Substitutions in a minibinder against nickel superoxide dismutase

The target is the nickel superoxide dismutase of the Microgenomates group.

Target sequence: MNILRMVDGVFAPRIVWAHCDVPCGIYKRDAMETAAETVVKMVEKLINSPEVDEEDKQSPLNFHNNMTRYVVVKDQHAEICKREALILWTDFFKEEHIENYPDLHDKVWKITKLCSDCKREVNADKANELLKQVRVLGDILEASQKSAK

Starting binder: NHDDEREMIQQAINIVQIMISEAFLRRRKVLKQGDSEENKETIKALDYLIHMLADMLQELLQMERQLQ

Here is the predicted structure of the unmutated complex.
Amino acid sequence: MNILRMVDGVFAPRIVWAHCDVPCGIYKRDAMETAAETVVKMVEKLINSPEVDEEDKQSPLNFHNNMTRYVVVKDQHAEICKREALILWTDFFKEEHIENYPDLHDKVWKITKLCSDCKREVNADKANELLKQVRVLGDILEASQKSAK
Amino acid sequence: NHDDEREMIQQAINIVQIMISEAFLRRRKVLKQGDSEENKETIKALDYLIHMLADMLQELLQMERQLQ
């Protein structure tokens, strides 16, 4: 098995290990929202990176290192955000929550599509919309947890 | 052998990093040309290329860590 064959197989997005069905009993908005905030921040850095100064030998190296790092972090956190939203949707939310939030499936669907778009694009509008929608889902989670008392 | 595989993986990592950087430099040049529909499609294609290269880089880095 040669490195070249392994590289050919890697073009498809890898699914990070699915969050286990062994519940900790604790469902929180924090991981999902921090991931979305990170996406927004990396997109801002990608868009606002300084021009390469050819008079400074370090400037091209800094640009290469920074842009690579920002895009990898953006892609990783868009995937984390998607995974965390889906875990809430599959493992926490039940039919009784749909009665109170009949558009819940549509909201989760939109979040996952925005996560995919944020991986495939450098798009500030979509990153900010992702964060907005993630915060709405976080509010629904907190409201649903208070009702479960 | 592991030494040859490690060298090949390290060379692939270097190449992919260069490709990501060049795609971003090209992206910036296209943005400076304006918002024509052709330029928007080029940005979209470059963004998709960068996404695929970033995925490849992450897999190559994981493989490098597994080889000692």

All structures and binding outcomes here are computed, and no affinity measurement backs them.

The first step, Leu57Lys, is predicted to weaken binding. Leu57, in the binder's second helix, only grazes target Thr68 and Val72, yet with lysine the model finds no reliable binding mode. A charge may be unwelcome beside this largely nonpolar patch.

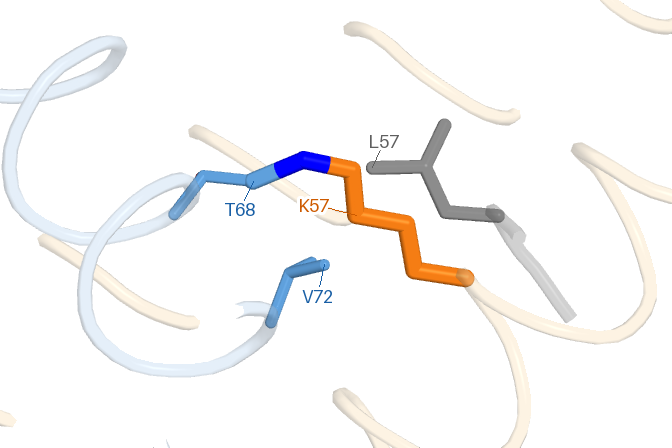
Leu57Lys near target Thr68 and Val72, with the old side chain gray, the new one orange and target residues blue. Here and below, any dashes link polar atoms that lie close in one sampled model; the text counts only contacts that most of the models share.

Asp47Asn, also in the second helix, reduces predicted binding. The aspartate rests against target Glu121, and its neutral counterpart leaves the placement uncertain. Removing a negative charge beside a glutamate might seem helpful, so this contact does not explain the result.

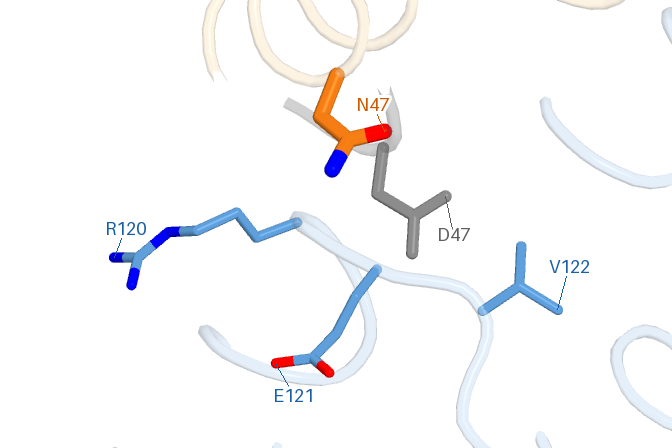
Asp47Asn with target Arg120, Glu121 and Val122.

With Lys32Tyr, the design is predicted to bind more weakly. Lys32, in the first helix, forms a salt bridge with Glu51 in a target loop. Tyrosine cannot supply that charge, which may be why no dependable complex emerges. The starting design remains the best so far.

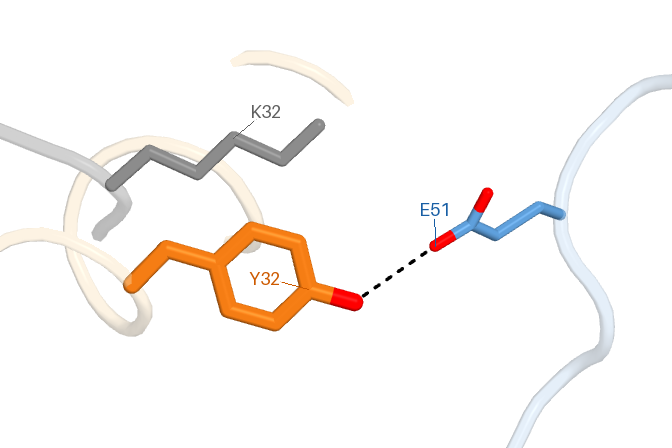
Lys32Tyr with target Glu51.

Leu25Ile + Asp55Phe outperforms the starting design in silico. Isoleucine lies against target Phe63, as leucine did. Phe55 makes no lasting contact, but it removes a negative charge near target Asp75, and binder His51 gains a hydrogen bond to the backbone of target Lys119. Relief of repulsion is a plausible cause, though neither substitution is tested alone. Both are carried forward.

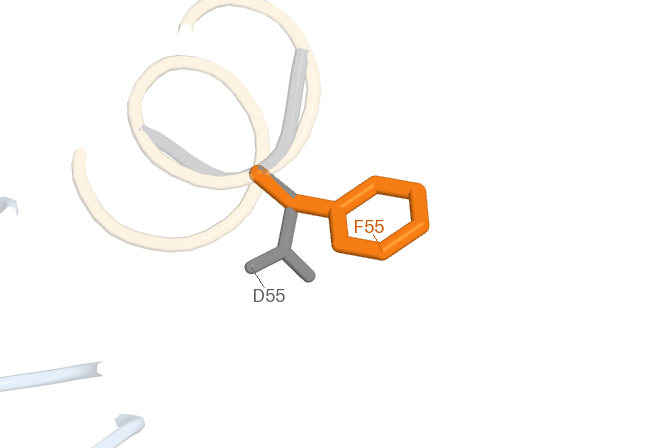
Asp55Phe, with the old binder laid onto the new pose and no target residue close enough to draw.

Asp47Asn, tried on this new background, is predicted to weaken binding sharply. Here Asp47 both touches target Glu121 and hydrogen-bonds to the backbone of Val122, while the variant has no convincing pose. An amide is a weaker hydrogen-bond acceptor than a carboxylate, which may contribute.

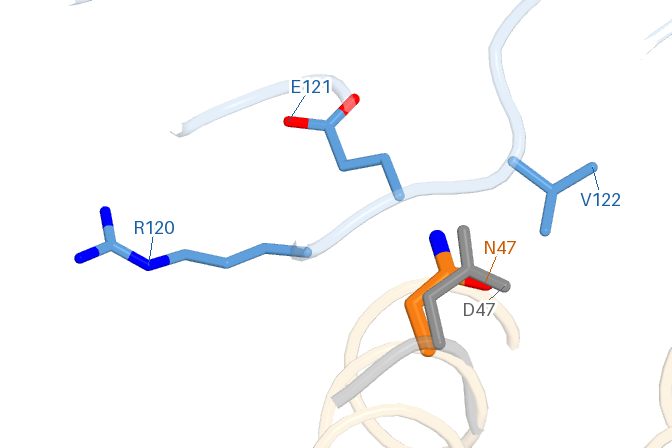
Asp47Asn laid onto the earlier pose, with target Arg120, Glu121 and Val122.

Leu57Met + Gln58Asn leaves predicted binding essentially unchanged. Methionine settles against target Thr68 and Val72, which leucine only brushed. The shorter Asn58 keeps the hydrogen bond to target Gln76 but no longer reaches Val72. Hydrogen bonding to target His64 also passes from binder Gln17 to Ser21. Gains and losses may cancel, and the pair is not kept.

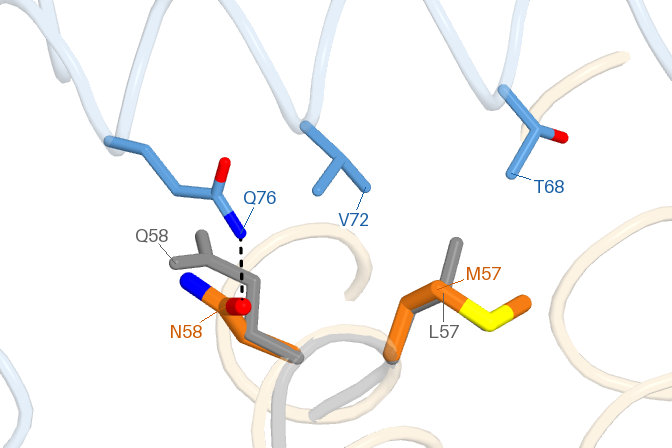
Gln58Asn + Leu57Met, with the old binder laid onto the new pose beside target Thr68, Val72 and Gln76.

Gln17His + Ile18Asn + Tyr48Glu is far less likely to bind, by the model, than the best design so far. Gln17, in the first helix, lies against target His64 and Thr68 and shares a backbone hydrogen bond with His64. Ile18 and Tyr48 only skim target His64 and Arg120, respectively. The variant cannot be placed with confidence. Position 17 has the most contact to lose, but the blame cannot be apportioned.

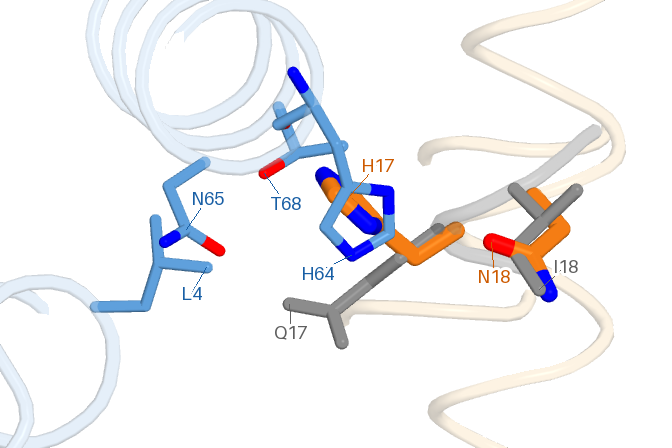
Gln17His + Ile18Asn laid onto the earlier pose, with target Leu4, His64, Asn65 and Thr68.

Predicted binding is greatly reduced by Arg27Val + Arg28Phe + Leu61Ile. Both arginines reach from the first helix to the target backbone, Arg27 hydrogen-bonding to Val122 and Arg28 to Leu46 and Ser49. Leu61 has no persistent contact. Valine and phenylalanine side chains cannot donate hydrogen bonds, a likely reason that no clear pose survives.

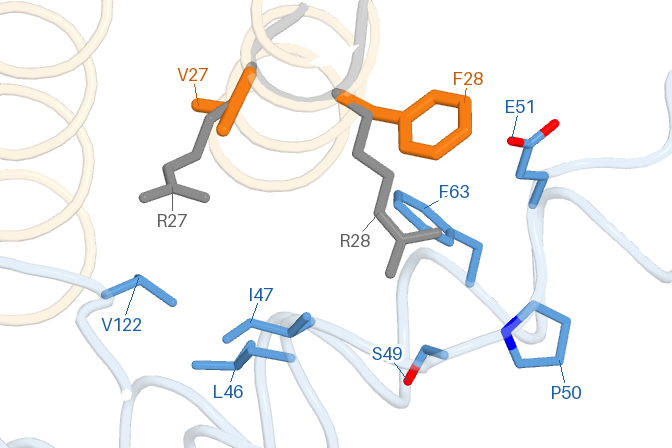
Arg28Phe + Arg27Val laid onto the earlier pose, with target Leu46, Ser49, Phe63, Val122 and their neighbors.

Phe24Ile underperforms by a wide margin in silico. The ring of Phe24, in the first helix, sits among target Leu46, Phe63, Met67, Val71 and Val122. With isoleucine, the docking becomes uncertain. In this setting, the shorter, branched side chain may fill the hydrophobic patch poorly.

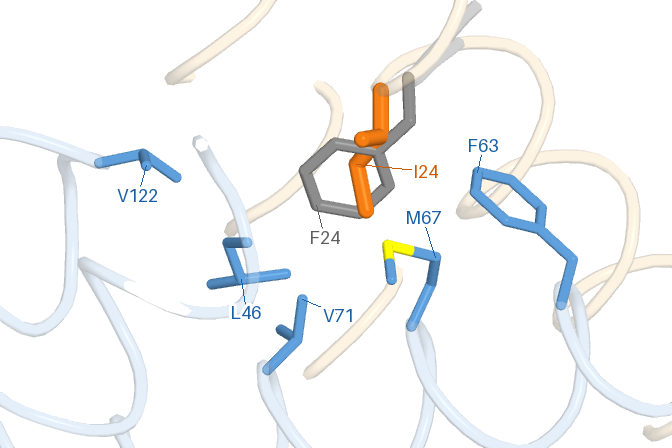
Phe24Ile among target Leu46, Phe63, Met67, Val71 and Val122.

Phe24Met is predicted to bind much more weakly as well, again without a trustworthy pose. Methionine is nonpolar and flexible but lacks the ring's broad face, suggesting that hydrophobicity alone is not enough here.

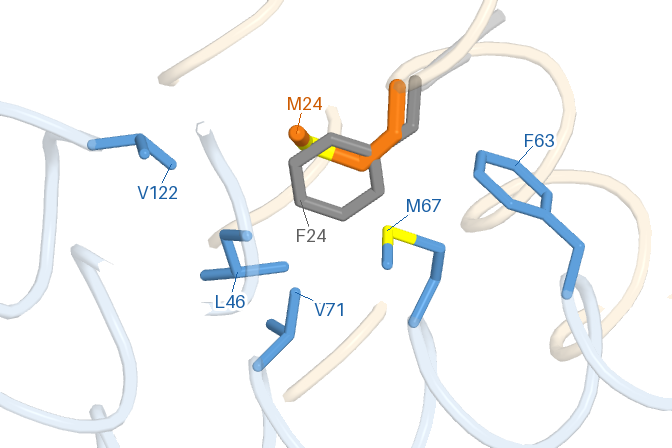
Phe24Met among target Leu46, Phe63, Met67, Val71 and Val122.

Glu64Ser makes little difference to predicted binding. Neither side chain at this second-helix position holds a contact with the target. Binder Gln58 loses its hydrogen bond to target Gln76 at no evident cost, and the substitution is set aside.

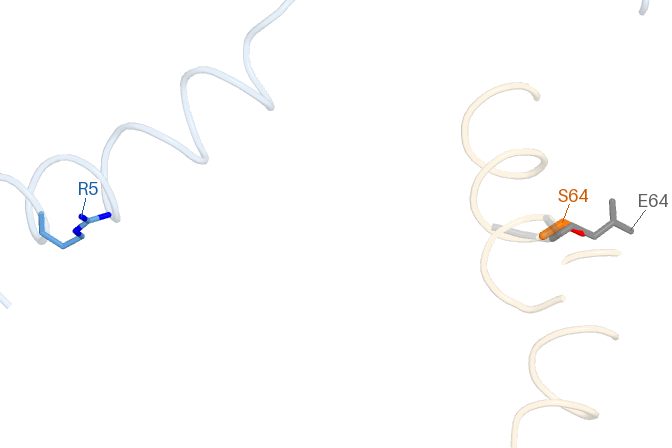
Glu64Ser with target Arg5.

Phe55Arg is predicted to strengthen binding. Where phenylalanine had no stable partner, arginine just reaches target Asp75. Binder Gln58 also leaves target Gln76 and hydrogen-bonds to Asp75. Position 55 has now gone from negative through neutral to positive, and the trend suggests charge complementarity with that aspartate. This becomes the best design so far.

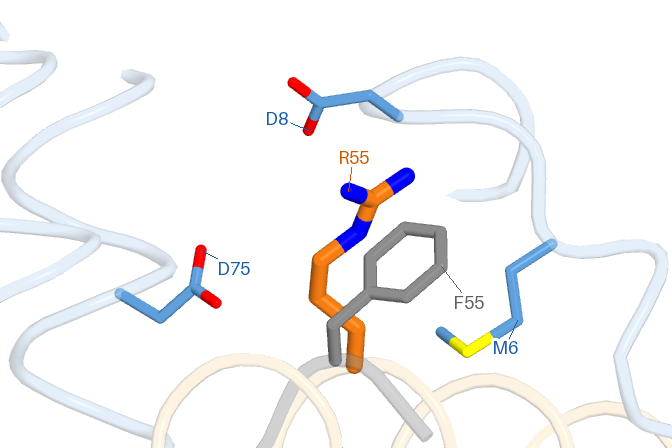
Phe55Arg with target Met6, Asp8 and Asp75.

Arg28Asn makes the design much less likely to bind, by the model. Arg28 hydrogen-bonds to the backbone of target Leu46 and Ser49 and leans on Phe63, whereas the variant finds no secure position. Asparagine can donate hydrogen bonds but is probably too short to make these, so the site appears to need reach as well as polarity.

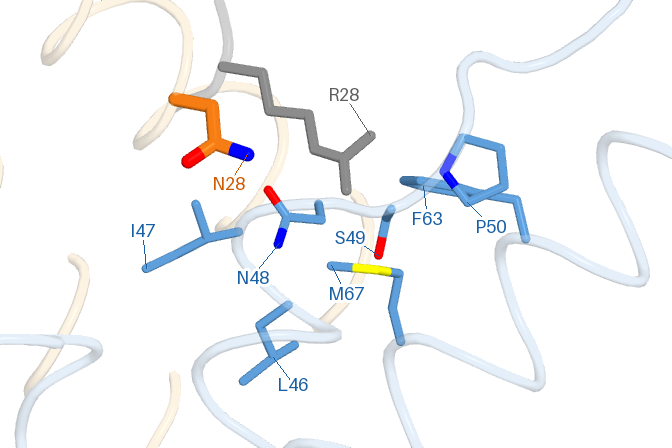
Arg28Asn with target Leu46, Ser49, Phe63 and surrounding residues.

For Gln17Tyr, predicted binding falls steeply. Glutamine fits against target His64 and Thr68, with a backbone hydrogen bond to the former, and tyrosine yields no credible complex. A rigid ring may crowd this spot, which would also fit the earlier histidine variant.

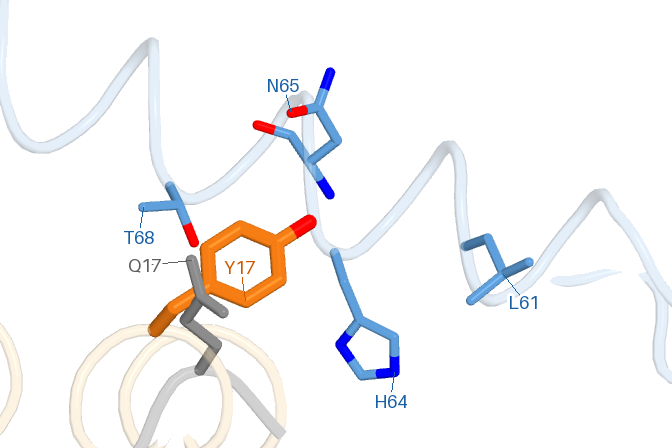
Gln17Tyr with target Leu61, His64, Asn65 and Thr68.

With Gln58Met, predicted binding is improved. Glutamine touched target Val72 and hydrogen-bonded to Asp75, while methionine lies along Val72, Asp75 and Gln76. Binder Arg55 now forms a salt bridge with Asp75. Broader packing and the ion pair seem to outweigh the lost hydrogen bond, and Met58 is retained.

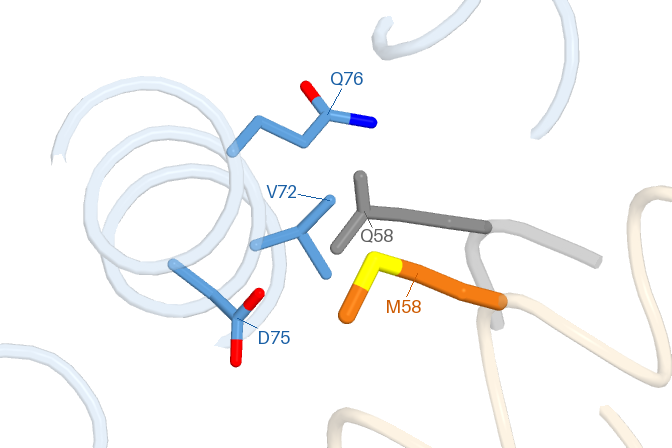
Gln58Met with target Val72, Asp75 and Gln76.

Phe24Met + Arg55Lys + Glu64Leu falls far behind the best design so far in silico. The binder adopts a different pose. Met24 abandons the hydrophobic patch for target Trp89, His105, Asp106 and Trp109. Lys55 meets target Thr90 in place of the salt bridge to Asp75, and Leu64 lacks the contact that Glu64 had by now made with target Leu4. Met24 is a suspect, given its earlier result, but the other two may contribute.

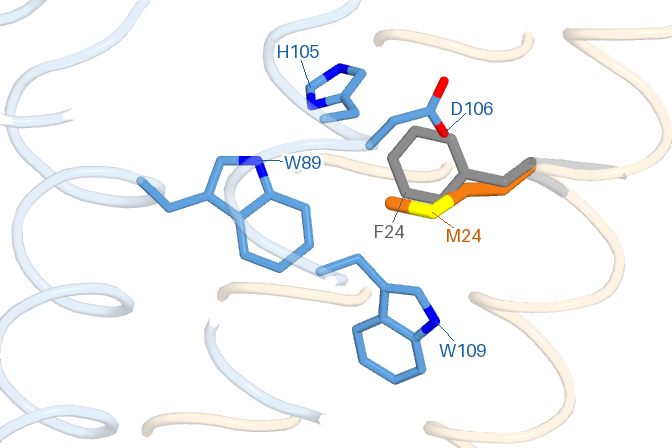
Phe24Met, with the old binder laid onto the new pose beside target Trp89, His105, Asp106 and Trp109.

Gln17Lys + Ser21Gly + Phe24Ile is predicted to bind more tightly. Lys17 stays against target Thr68, and the backbone hydrogen bond moves there from His64. Ser21 had rested on target His64, whereas glycine only brushes Phe63, His64 and Met67. Ile24 touches target Leu46, Phe63 and Met67, giving up the ring's contacts with Val71 and Val122. Binder Ile20 gains packing on Met67, Glu22 a hydrogen bond to His64, and Arg28 another to Ser49, while binder Ala54 loses Val71.

Phe24Ile fared badly alone, so its effect evidently depends on context. Removing the side chain at position 21 may let the helix settle closer and suit a smaller residue at 24. The three substitutions are not separated, however, and the background also has Arg55 and Met58 now. All three are kept.

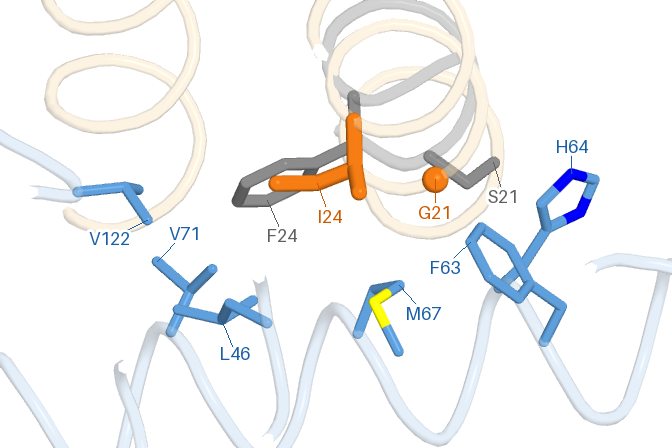
Phe24Ile + Ser21Gly with target Leu46, Phe63, His64, Met67, Val71 and Val122.

This last design is the best overall, with a confidently modelled interface and predicted binding far better than at the start. It carries Gln17Lys + Ser21Gly + Phe24Ile + Leu25Ile + Asp55Arg + Gln58Met.

Final binder: NHDDEREMIQQAINIVKIMIGEAIIRRRKVLKQGDSEENKETIKALDYLIHMLARMLMELLQMERQLQ

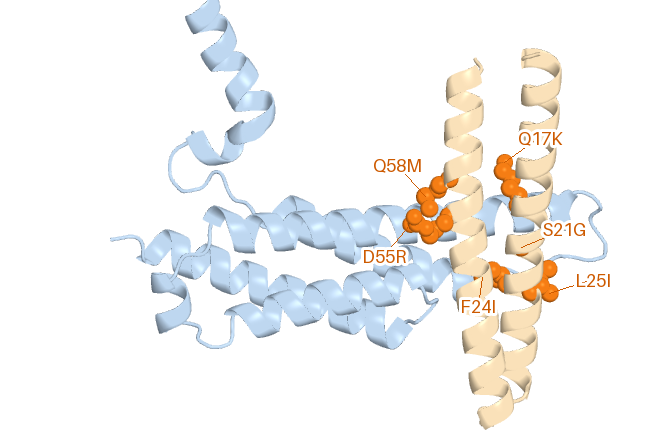
The final complex, with the target pale blue, the binder pale orange and side chains that differ from the start as orange spheres.

The predictions favor a first helix that covers the target's Leu46, Phe63, Met67 and Thr68 with nonpolar side chains at binder positions 20, 24 and 25. Position 24 takes phenylalanine, or isoleucine in the company of Lys17 and Gly21, and methionine there is disfavored. Position 17 suits a long, flexible polar residue and appears not to tolerate a ring. Around this core, the model favors keeping Arg27, Arg28, Asp47 and His51 for hydrogen bonds to the target backbone, and Lys32 for its salt bridge to target Glu51.

On the second helix, the predictions favor methionine at 58 against target Val72 and Asp75, and arginine over an acid at 55, although Arg55 ends up near the like charge of target Lys119 without its earlier salt bridge. They argue against lysine at 57, a neutral amide at 47, and shortening Arg28 or stripping its hydrogen-bond donors.